The target is small ribosomal subunit protein bS6 from unclassified candidate division Zixibacteria.

Target sequence: MKKYETTFVLDSVLDNDSIEKEIKKVSDVITNSGGNIIKSEKWGIKRFAYPIAGKQQGFYTYIVFEGSPKTPQELEKIYKLNEACLRFLTVIHSGEEISAVTEKKPEVTTGAK

Starting nanobody, numbered sequentially along the chain: QVQLVESGGGLVQAGASLRLSCAASGSFSWYHVREMGWYRQAPGKQRELVAAINAGDGSTNYADSVKGRFTISRDRAKNMVYLQMNSLKPEDTAVYYCNFELFVLGATFESWGQGTQVTVSS

Predicted structure:
Amino acid sequence: MKKYETTFVLDSVLDNDSIEKEIKKVSDVITNSGGNIIKSEKWGIKRFAYPIAGKQQGFYTYIVFEGSPKTPQELEKIYKLNEACLRFLTVIHSGEEISAVTEKKPEVTTGAK
Amino acid sequence: QVQLVESGGGLVQAGASLRLSCAASGSFSWYHVREMGWYRQAPGKQRELVAAINAGDGSTNYADSVKGRFTISRDRAKNMVYLQMNSLKPEDTAVYYCNFELFVLGATFESWGQGTQVTVSS
């Protein structure tokens, strides 16, 4: 069992009920794989620094869970098939069970534009 | 969501030192942190950068007015960011704010503390 964090971005045109359904799908993959959800947070709508799939913003959700190494692969499958999911990332959780929310502009150091 | 709480402010005389602490808690992950910093705002002035530290390589950036006197540091294990303030001047009087900047999947997330007052008397 390892601790993971998964972040996914849903199309902001979804209403609240649809957002909750999509979050439940993700949560169910975790628990059905024998995992345990430590933290689940809706970070809400955030404006992108650049357009993603033609969208200017998305609804961010952050989940910390314990699970097997197979669970991240299962999550990627559902994210890739979900047309409402614009972006996603699952990584090994580092440090304490803490995450962050911010609205500060990103530093553009990679030569974007 | 991340919560930032500053501490260590107070009233001191010119030439004294203070160490500010910023405790990060709640929904916080170092993976997403891009930059941490201290800002300050004196009455009637705009908030200004004091010191920043890059979360990846640890490089630092200081306002000219504090170079050589202030040092920013972090302790990842304790989820703390510090500002060591030496040789304080009356001009350093301000409310000091801790700031975390995150970049997550194309969006910037920014968190601020409530601030801690630093007052330097002549």

Every structure and every effect on binding here comes from computation rather than experiment.

## Design 1: Ser27

We begin with S27G, in CDR1, and predicted affinity rises. The binder's Ser27 hydrogen-bonds to target Glu41, and glycine keeps that link through its backbone. The nanobody also repositions, bringing its Gln1 against target Trp43 and its Phe103 against target Ala49. Losing the side chain may let the loop settle more comfortably. This design becomes our reference.

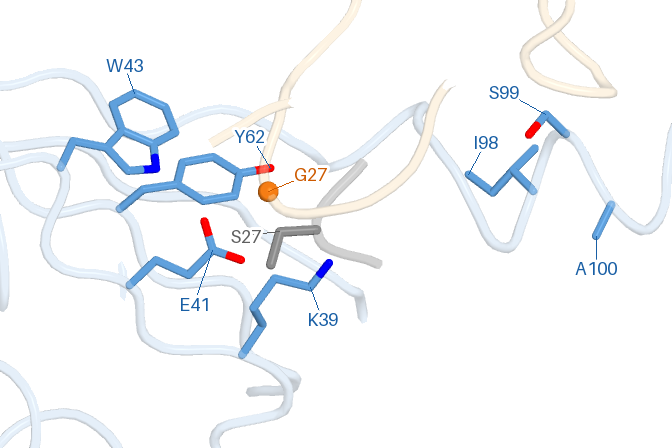
S27G near target Lys39, Glu41 and Trp43, with the old side chain in gray, the new residue in orange and target residues in blue. Each close-up shows one of several predicted models, with close polar atoms joined by dashes; the text goes by what most predictions agree on, which may be fewer bonds.

## Design 2: Gly26, Gly58 and Ala107

With G26N + G58N + A107V, predicted binding is much weaker. In CDR3, valine reaches target Lys46 as well as Phe48 and Tyr60, but the backbone hydrogen bonds from binder positions 104 and 107 to Tyr60 disappear. The contacts just gained by binder Gln1 and Phe103 go too, and neither asparagine engages the target. Crowding by valine is plausible, though replacing the glycines could also matter.

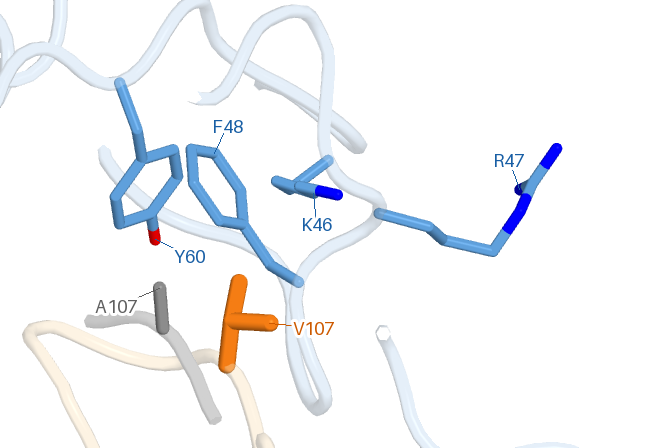
A107V beside target Lys46, Phe48 and Tyr60, with the old binder laid onto the new pose.

## Design 3: Phe109

Next comes F109W, and the modelled interface improves. This CDR3 position keeps its contacts with target Trp43 and Lys46 and gives up Tyr60. As the binder adjusts, its His32 meets target Trp43 and Tyr62 and its Leu105 rests against Tyr60, while Phe103 eases away from Ala49. The larger ring seems to help by reseating its neighbours. We carry Trp109 forward with Gly27 as the new reference.

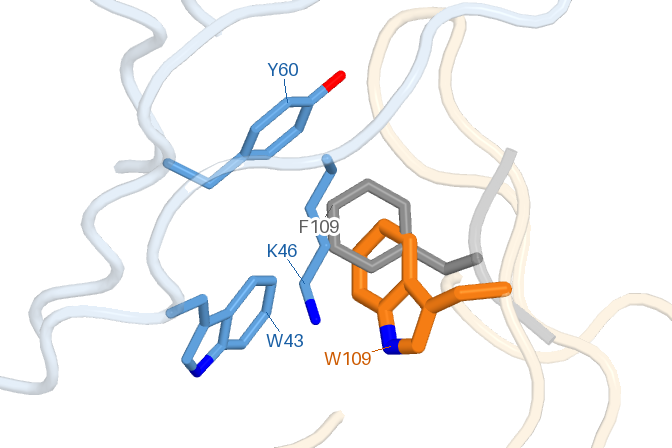
F109W with target Trp43, Lys46 and Tyr60.

## Design 4: Ser29, Glu101 and Gly106

Predicted affinity falls sharply with S29D + E101G + G106P, and no reliable binding mode emerges. In the reference, binder Ser29 hydrogen-bonds to target Glu5 and Tyr62, and binder Gly106 pairs backbone to backbone with target Ala49. Aspartate could repel Glu5, while proline constrains the loop and lacks a backbone NH. Binder Glu101 has no lasting contact, but we cannot separate the three effects.

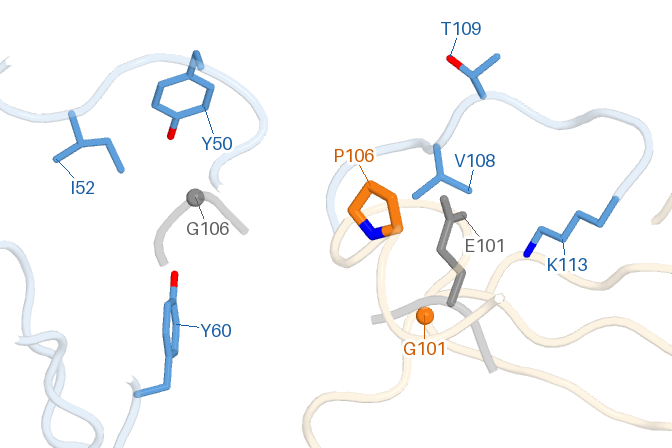
G106P and E101G, laid onto the earlier design's pose, near target Tyr50, Ile52 and Tyr60.

## Design 5: Phe28, Gly106 and Thr108

F28V + G106K + T108V makes the modelled interface deteriorate severely, leaving the binder's placement uncertain. Its Phe28 and Thr108 only graze target Tyr62 and Arg47 in the reference. Gly106 is more closely involved, so one suspect is the long lysine, which may not fit where the backbone meets target Ala49.

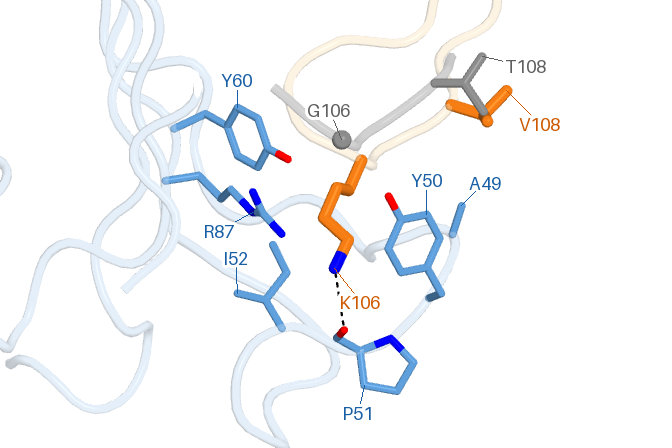
G106K and T108V near target Ala49, Tyr50 and Tyr60.

## Design 6: Phe103

After F103Y, predicted affinity is essentially unchanged. Either ring just brushes target Ala49 and Tyr50, and the added hydroxyl finds no steady partner. Binder Trp109 picks up target Tyr60, without evident benefit. Position 103 looks peripheral, and the reference keeps phenylalanine.

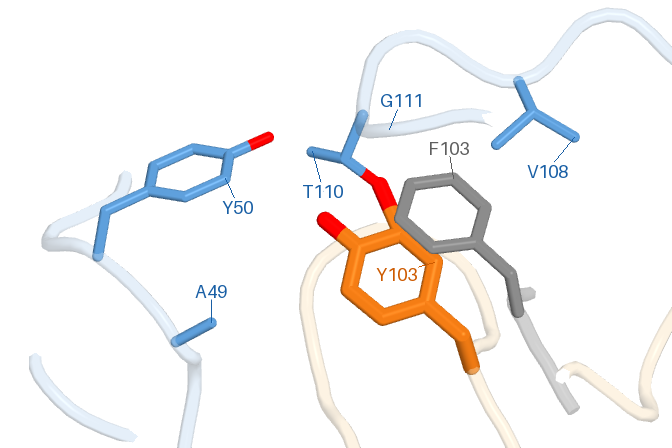
F103Y beside target Ala49 and Tyr50.

## Design 7: Gly27

Now take G27R: predicted binding is far weaker. The binder's Gly27 hydrogen-bonds through its backbone to target Glu41, and one might expect arginine to add a salt bridge. Instead, the complex can no longer be modelled with confidence. This spot probably needs a small residue or glycine's backbone freedom more than a complementary charge.

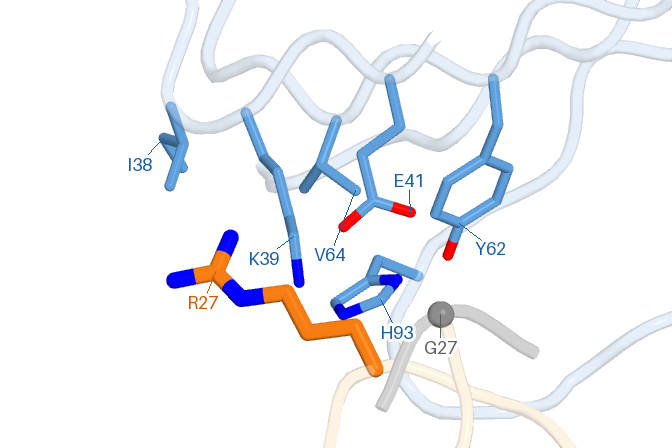
G27R near target Lys39, Glu41 and Tyr62.

## Design 8: Val104

V104T brings a steep fall in predicted affinity. In CDR3, valine lies against target Trp43 and Tyr60. Threonine preserves the backbone hydrogen bond to Tyr60 but loses the packing against both rings, and binder Leu105 slips off target Leu89. The two side chains are nearly the same shape, so the likely problem is a polar hydroxyl where the aromatic surface favors a methyl group.

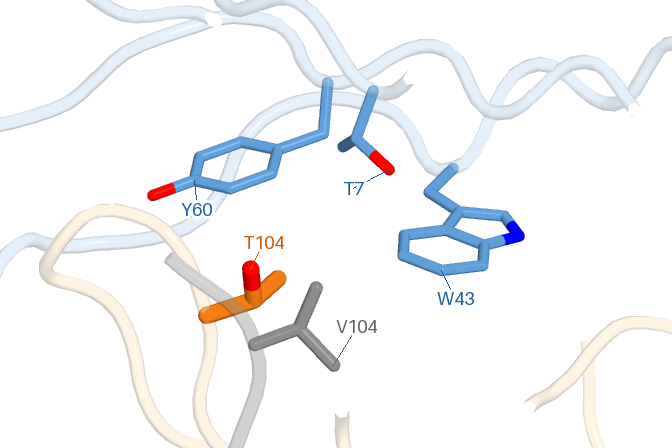
V104T with target Thr7, Trp43 and Tyr60.

## Design 9: Arg34, Asn54 and Gly56

The modelled interface deteriorates with R34V + N54V + G56S. None of the original residues holds a stable contact with the target. Afterwards, binder Val34 skims target Pro106 and Glu107, while the two CDR2 positions stay clear. These contacts don't explain the loss.

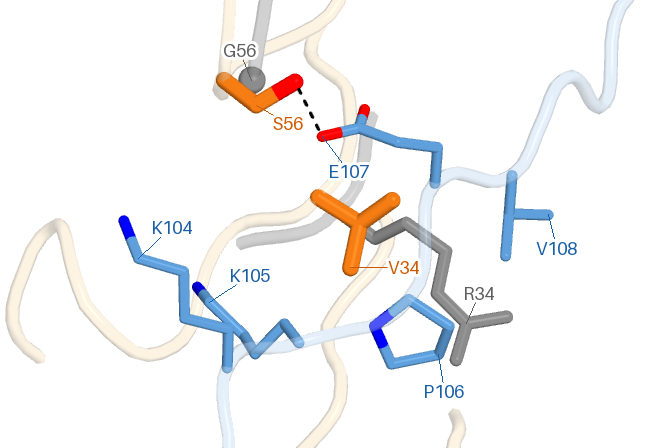
R34V and G56S near target Lys104, Pro106 and Glu107.

## Design 10: Gly56, Asp57 and Leu105

For G56E + D57I + L105F, predicted binding is much weaker. The CDR2 positions remain off the target. At binder position 105, phenylalanine meets the same target residues as leucine: Thr7, Val9, Tyr60, Arg87, Phe88 and Leu89. But the binder moves, and despite new contacts from Ser29, His32 and Trp109, its Val104 leaves target Trp43 and its Ala107 loses the backbone bond to Tyr60. The ring may be too bulky here, although it is never tested alone.

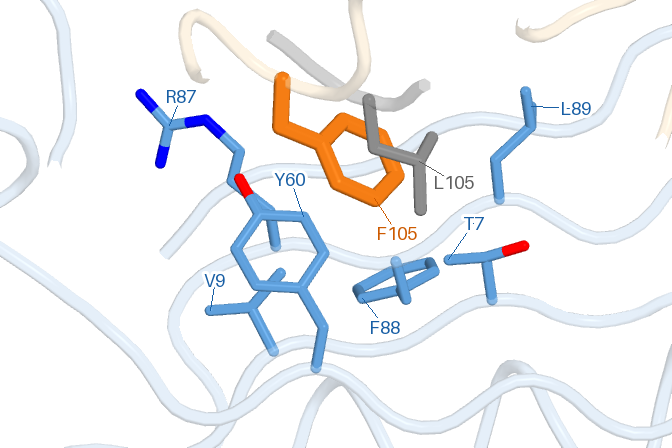
L105F among target Thr7, Val9, Tyr60, Arg87, Phe88 and Leu89.

## Design 11: Tyr31, Gly56 and Phe103

Y31M + G56K + F103L leaves predicted affinity about level. Binder Tyr31 hydrogen-bonds to target Glu5 and lies against it and Val91, whereas methionine touches target Ile98 instead. Binder Lys56 makes no contact, and Leu103 gives up a marginal one. These positions appear tolerant, unless their effects cancel. The reference stays as it is.

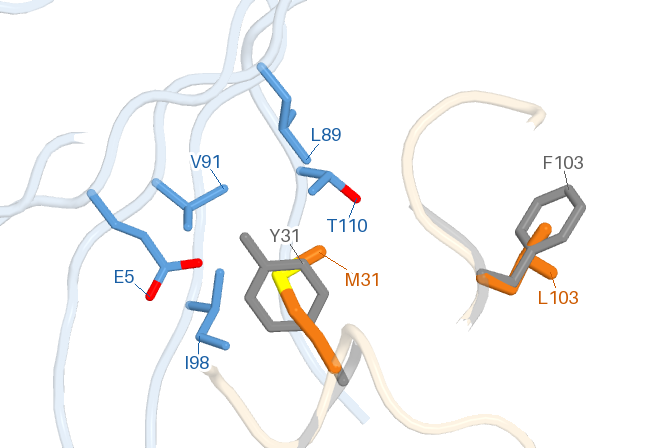
Y31M and F103L near target Glu5, Val91 and Ile98, with the old binder laid onto the new pose.

## Design 12: Gly27, Ala55 and Gly106

Predicted affinity drops a long way with G27E + A55H + G106I. Binder Glu27 touches target Lys39 but loses the backbone bond to Glu41, and His55 contacts nothing. Binder Ile106 keeps the pairing with target Ala49 and adds packing against Phe48, Tyr50 and Ile52. Next door, however, binder Leu105 loses target Val9 and its backbone bond to Tyr60. The extra hydrophobic contact may come at the cost of displacing the loop.

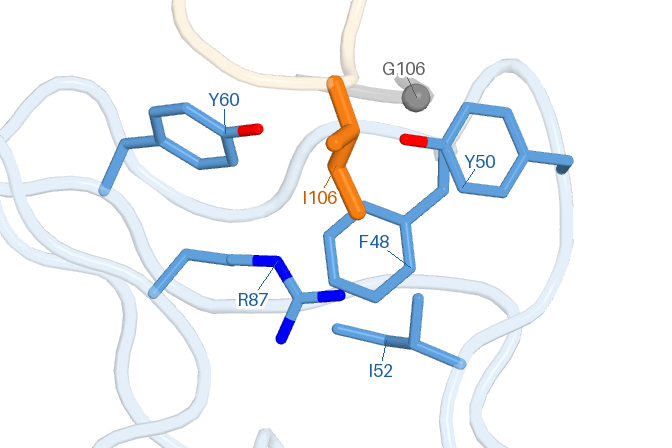
G106I with target Phe48, Tyr50, Ile52 and Tyr60.

## Design 13: Gly27, Ser29 and Tyr31

Under G27N + S29D + Y31Q, all in CDR1, the modelled interface deteriorates badly, with no dependable placement for the binder. In the reference, these positions hydrogen-bond to target Glu41, Glu5 and Tyr62. We again have a larger residue at 27 and a negative charge near Glu5, and either could be disruptive. Glutamine also removes the ring lying against target Val91.

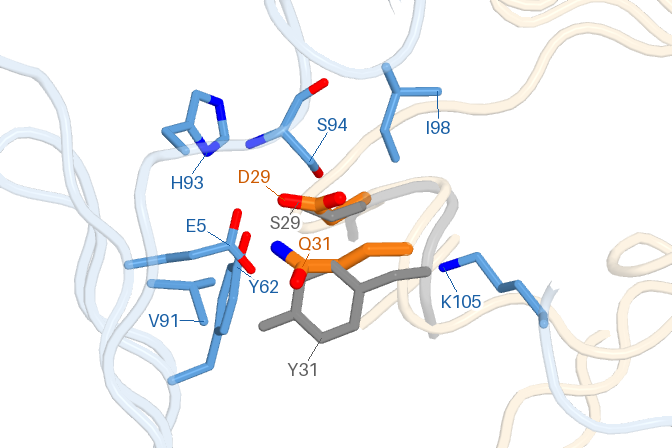
Y31Q and S29D, laid onto the earlier design's pose, near target Glu5, Tyr62 and Val91.

## Design 14: Glu101, Phe103 and Glu110

E101Y + F103L + E110F gives far weaker predicted binding. None of the new CDR3 residues engages the target, and binder Tyr31 loses target Val91, which hardly explains so large a change. Since F103L was tolerated in design 11, the replaced glutamates are likelier suspects, perhaps through an effect on loop shape.

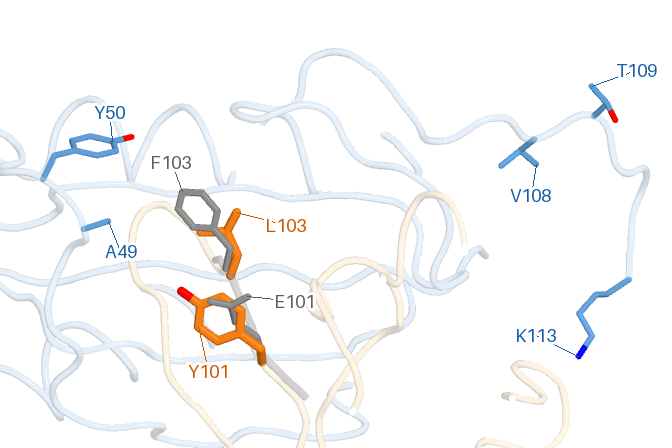
F103L and E101Y near target Ala49 and Tyr50.

## Design 15: Phe28, Tyr31 and Asp57

With F28W + Y31W + D57T, predicted binding is stronger, and the binder sits a little differently. Its Trp31 retains the hydrogen bond and packing with target Glu5, and trades Val91 for Leu89 and Pro106. An indole suits that mixed surface, offering both an NH donor and a broad nonpolar face. Binder Trp28 only grazes target Tyr62 and His93, and Thr57 stays clear. Trp31 is a plausible contributor, but the gain belongs to the set, and all three enter the reference.

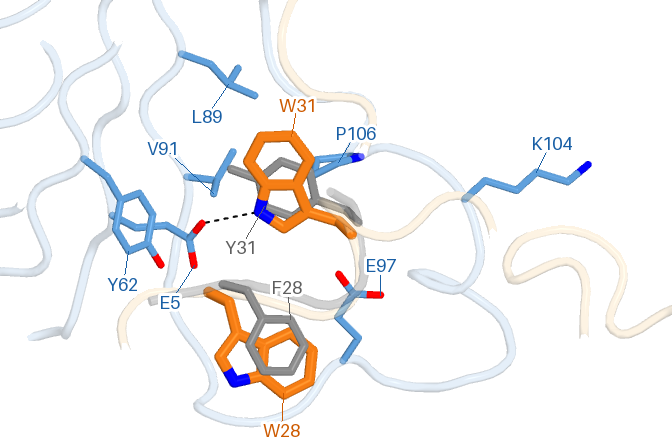
Y31W and F28W with target Glu5, Tyr62, Leu89, Val91 and Pro106.

## Design 16: Ala107

When we make A107I, predicted affinity falls heavily. Isoleucine touches target Lys46, Phe48 and Tyr60, just as alanine does, but loses the backbone bond to Tyr60. Binder Val104 loses both its bond and its packing with that tyrosine, and Leu105 loses its packing there too. This echoes valine in design 2, and suggests that a branched side chain at 107 pries CDR3 away from Tyr60.

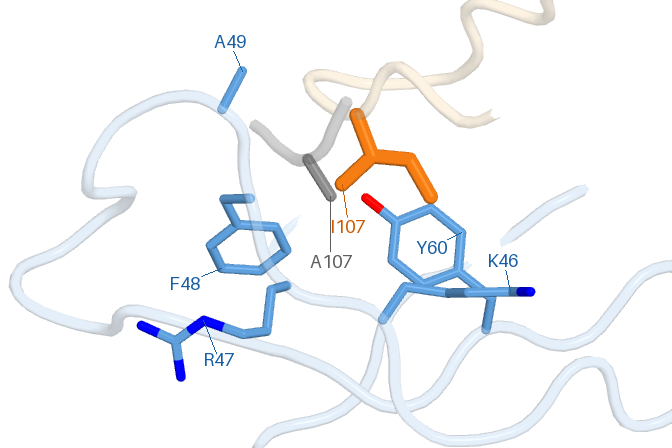
A107I beside target Lys46, Phe48 and Tyr60.

## Design 17: Gly56

G56A makes no appreciable difference to predicted binding. Neither glycine nor alanine at this CDR2 position has a lasting contact with the target, so the added methyl has little to act on. The reference keeps glycine.

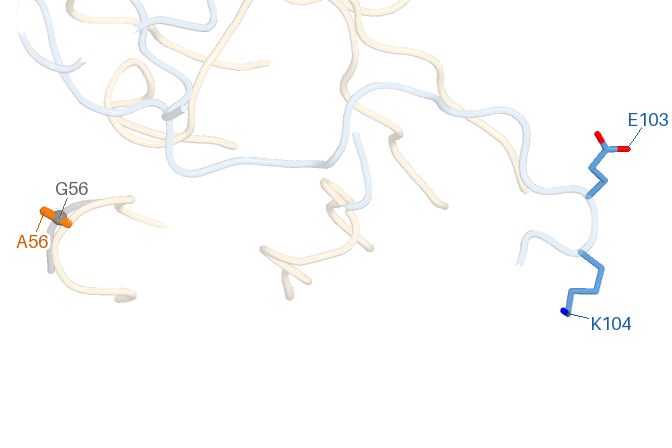
G56A with target Glu103 and Lys104.

## What the predictions favor

The best design overall is design 15, carrying S27G + F28W + Y31W + D57T + F109W. Its interface is modelled with confidence, and its predicted binding is much stronger than that of the starting nanobody.

Final sequence: QVQLVESGGGLVQAGASLRLSCAASGGWSWWHVREMGWYRQAPGKQRELVAAINAGTGSTNYADSVKGRFTISRDRAKNMVYLQMNSLKPEDTAVYYCNFELFVLGATWESWGQGTQVTVSS

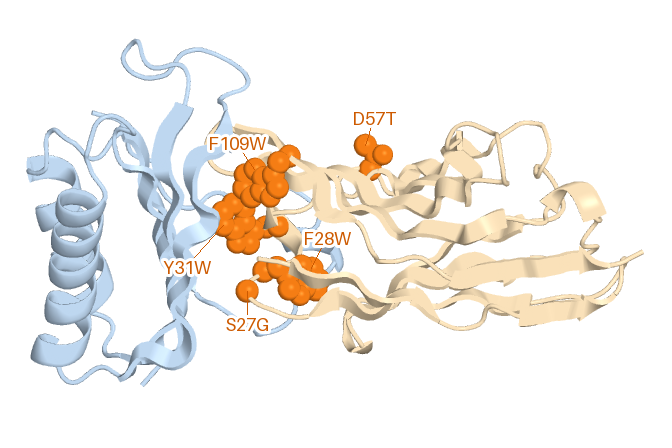
The whole final complex, with the target pale blue, the binder pale orange and the side chains that differ from the start as orange spheres.

The predictions favor a CDR3 fitted closely around target Tyr60, which hydrogen-bonds to the backbone of binder Val104, Leu105 and Ala107. Position 104 wants a nonpolar side chain against target Trp43 and Tyr60, and leucine at 105 suits the patch around target Val9, Phe88 and Leu89. Keep glycine at 106 for the pairing with target Ala49, alanine at 107, and tryptophan at 109 against target Trp43 and Lys46.

In CDR1, they favor glycine at 27 beside target Glu41, and a small, neutral hydrogen-bonding residue, serine, at 29 near target Glu5 and Tyr62. Tryptophan fits at 31, though that position seems more flexible. The binder's His32 and framework Gln1 add further contact with target Trp43.

Avoid a polar residue at 104 and added bulk at 27 or 107. On evidence from combined mutations only, be wary of enlarging 105 or 106, placing an acid at 29, or replacing the binder's Glu101 and Glu110. Positions 56 and 103 accept conservative changes with no predicted gain. Above all, the models favor preserving the backbone hydrogen bonds to target Tyr60 over adding side-chain contacts around them.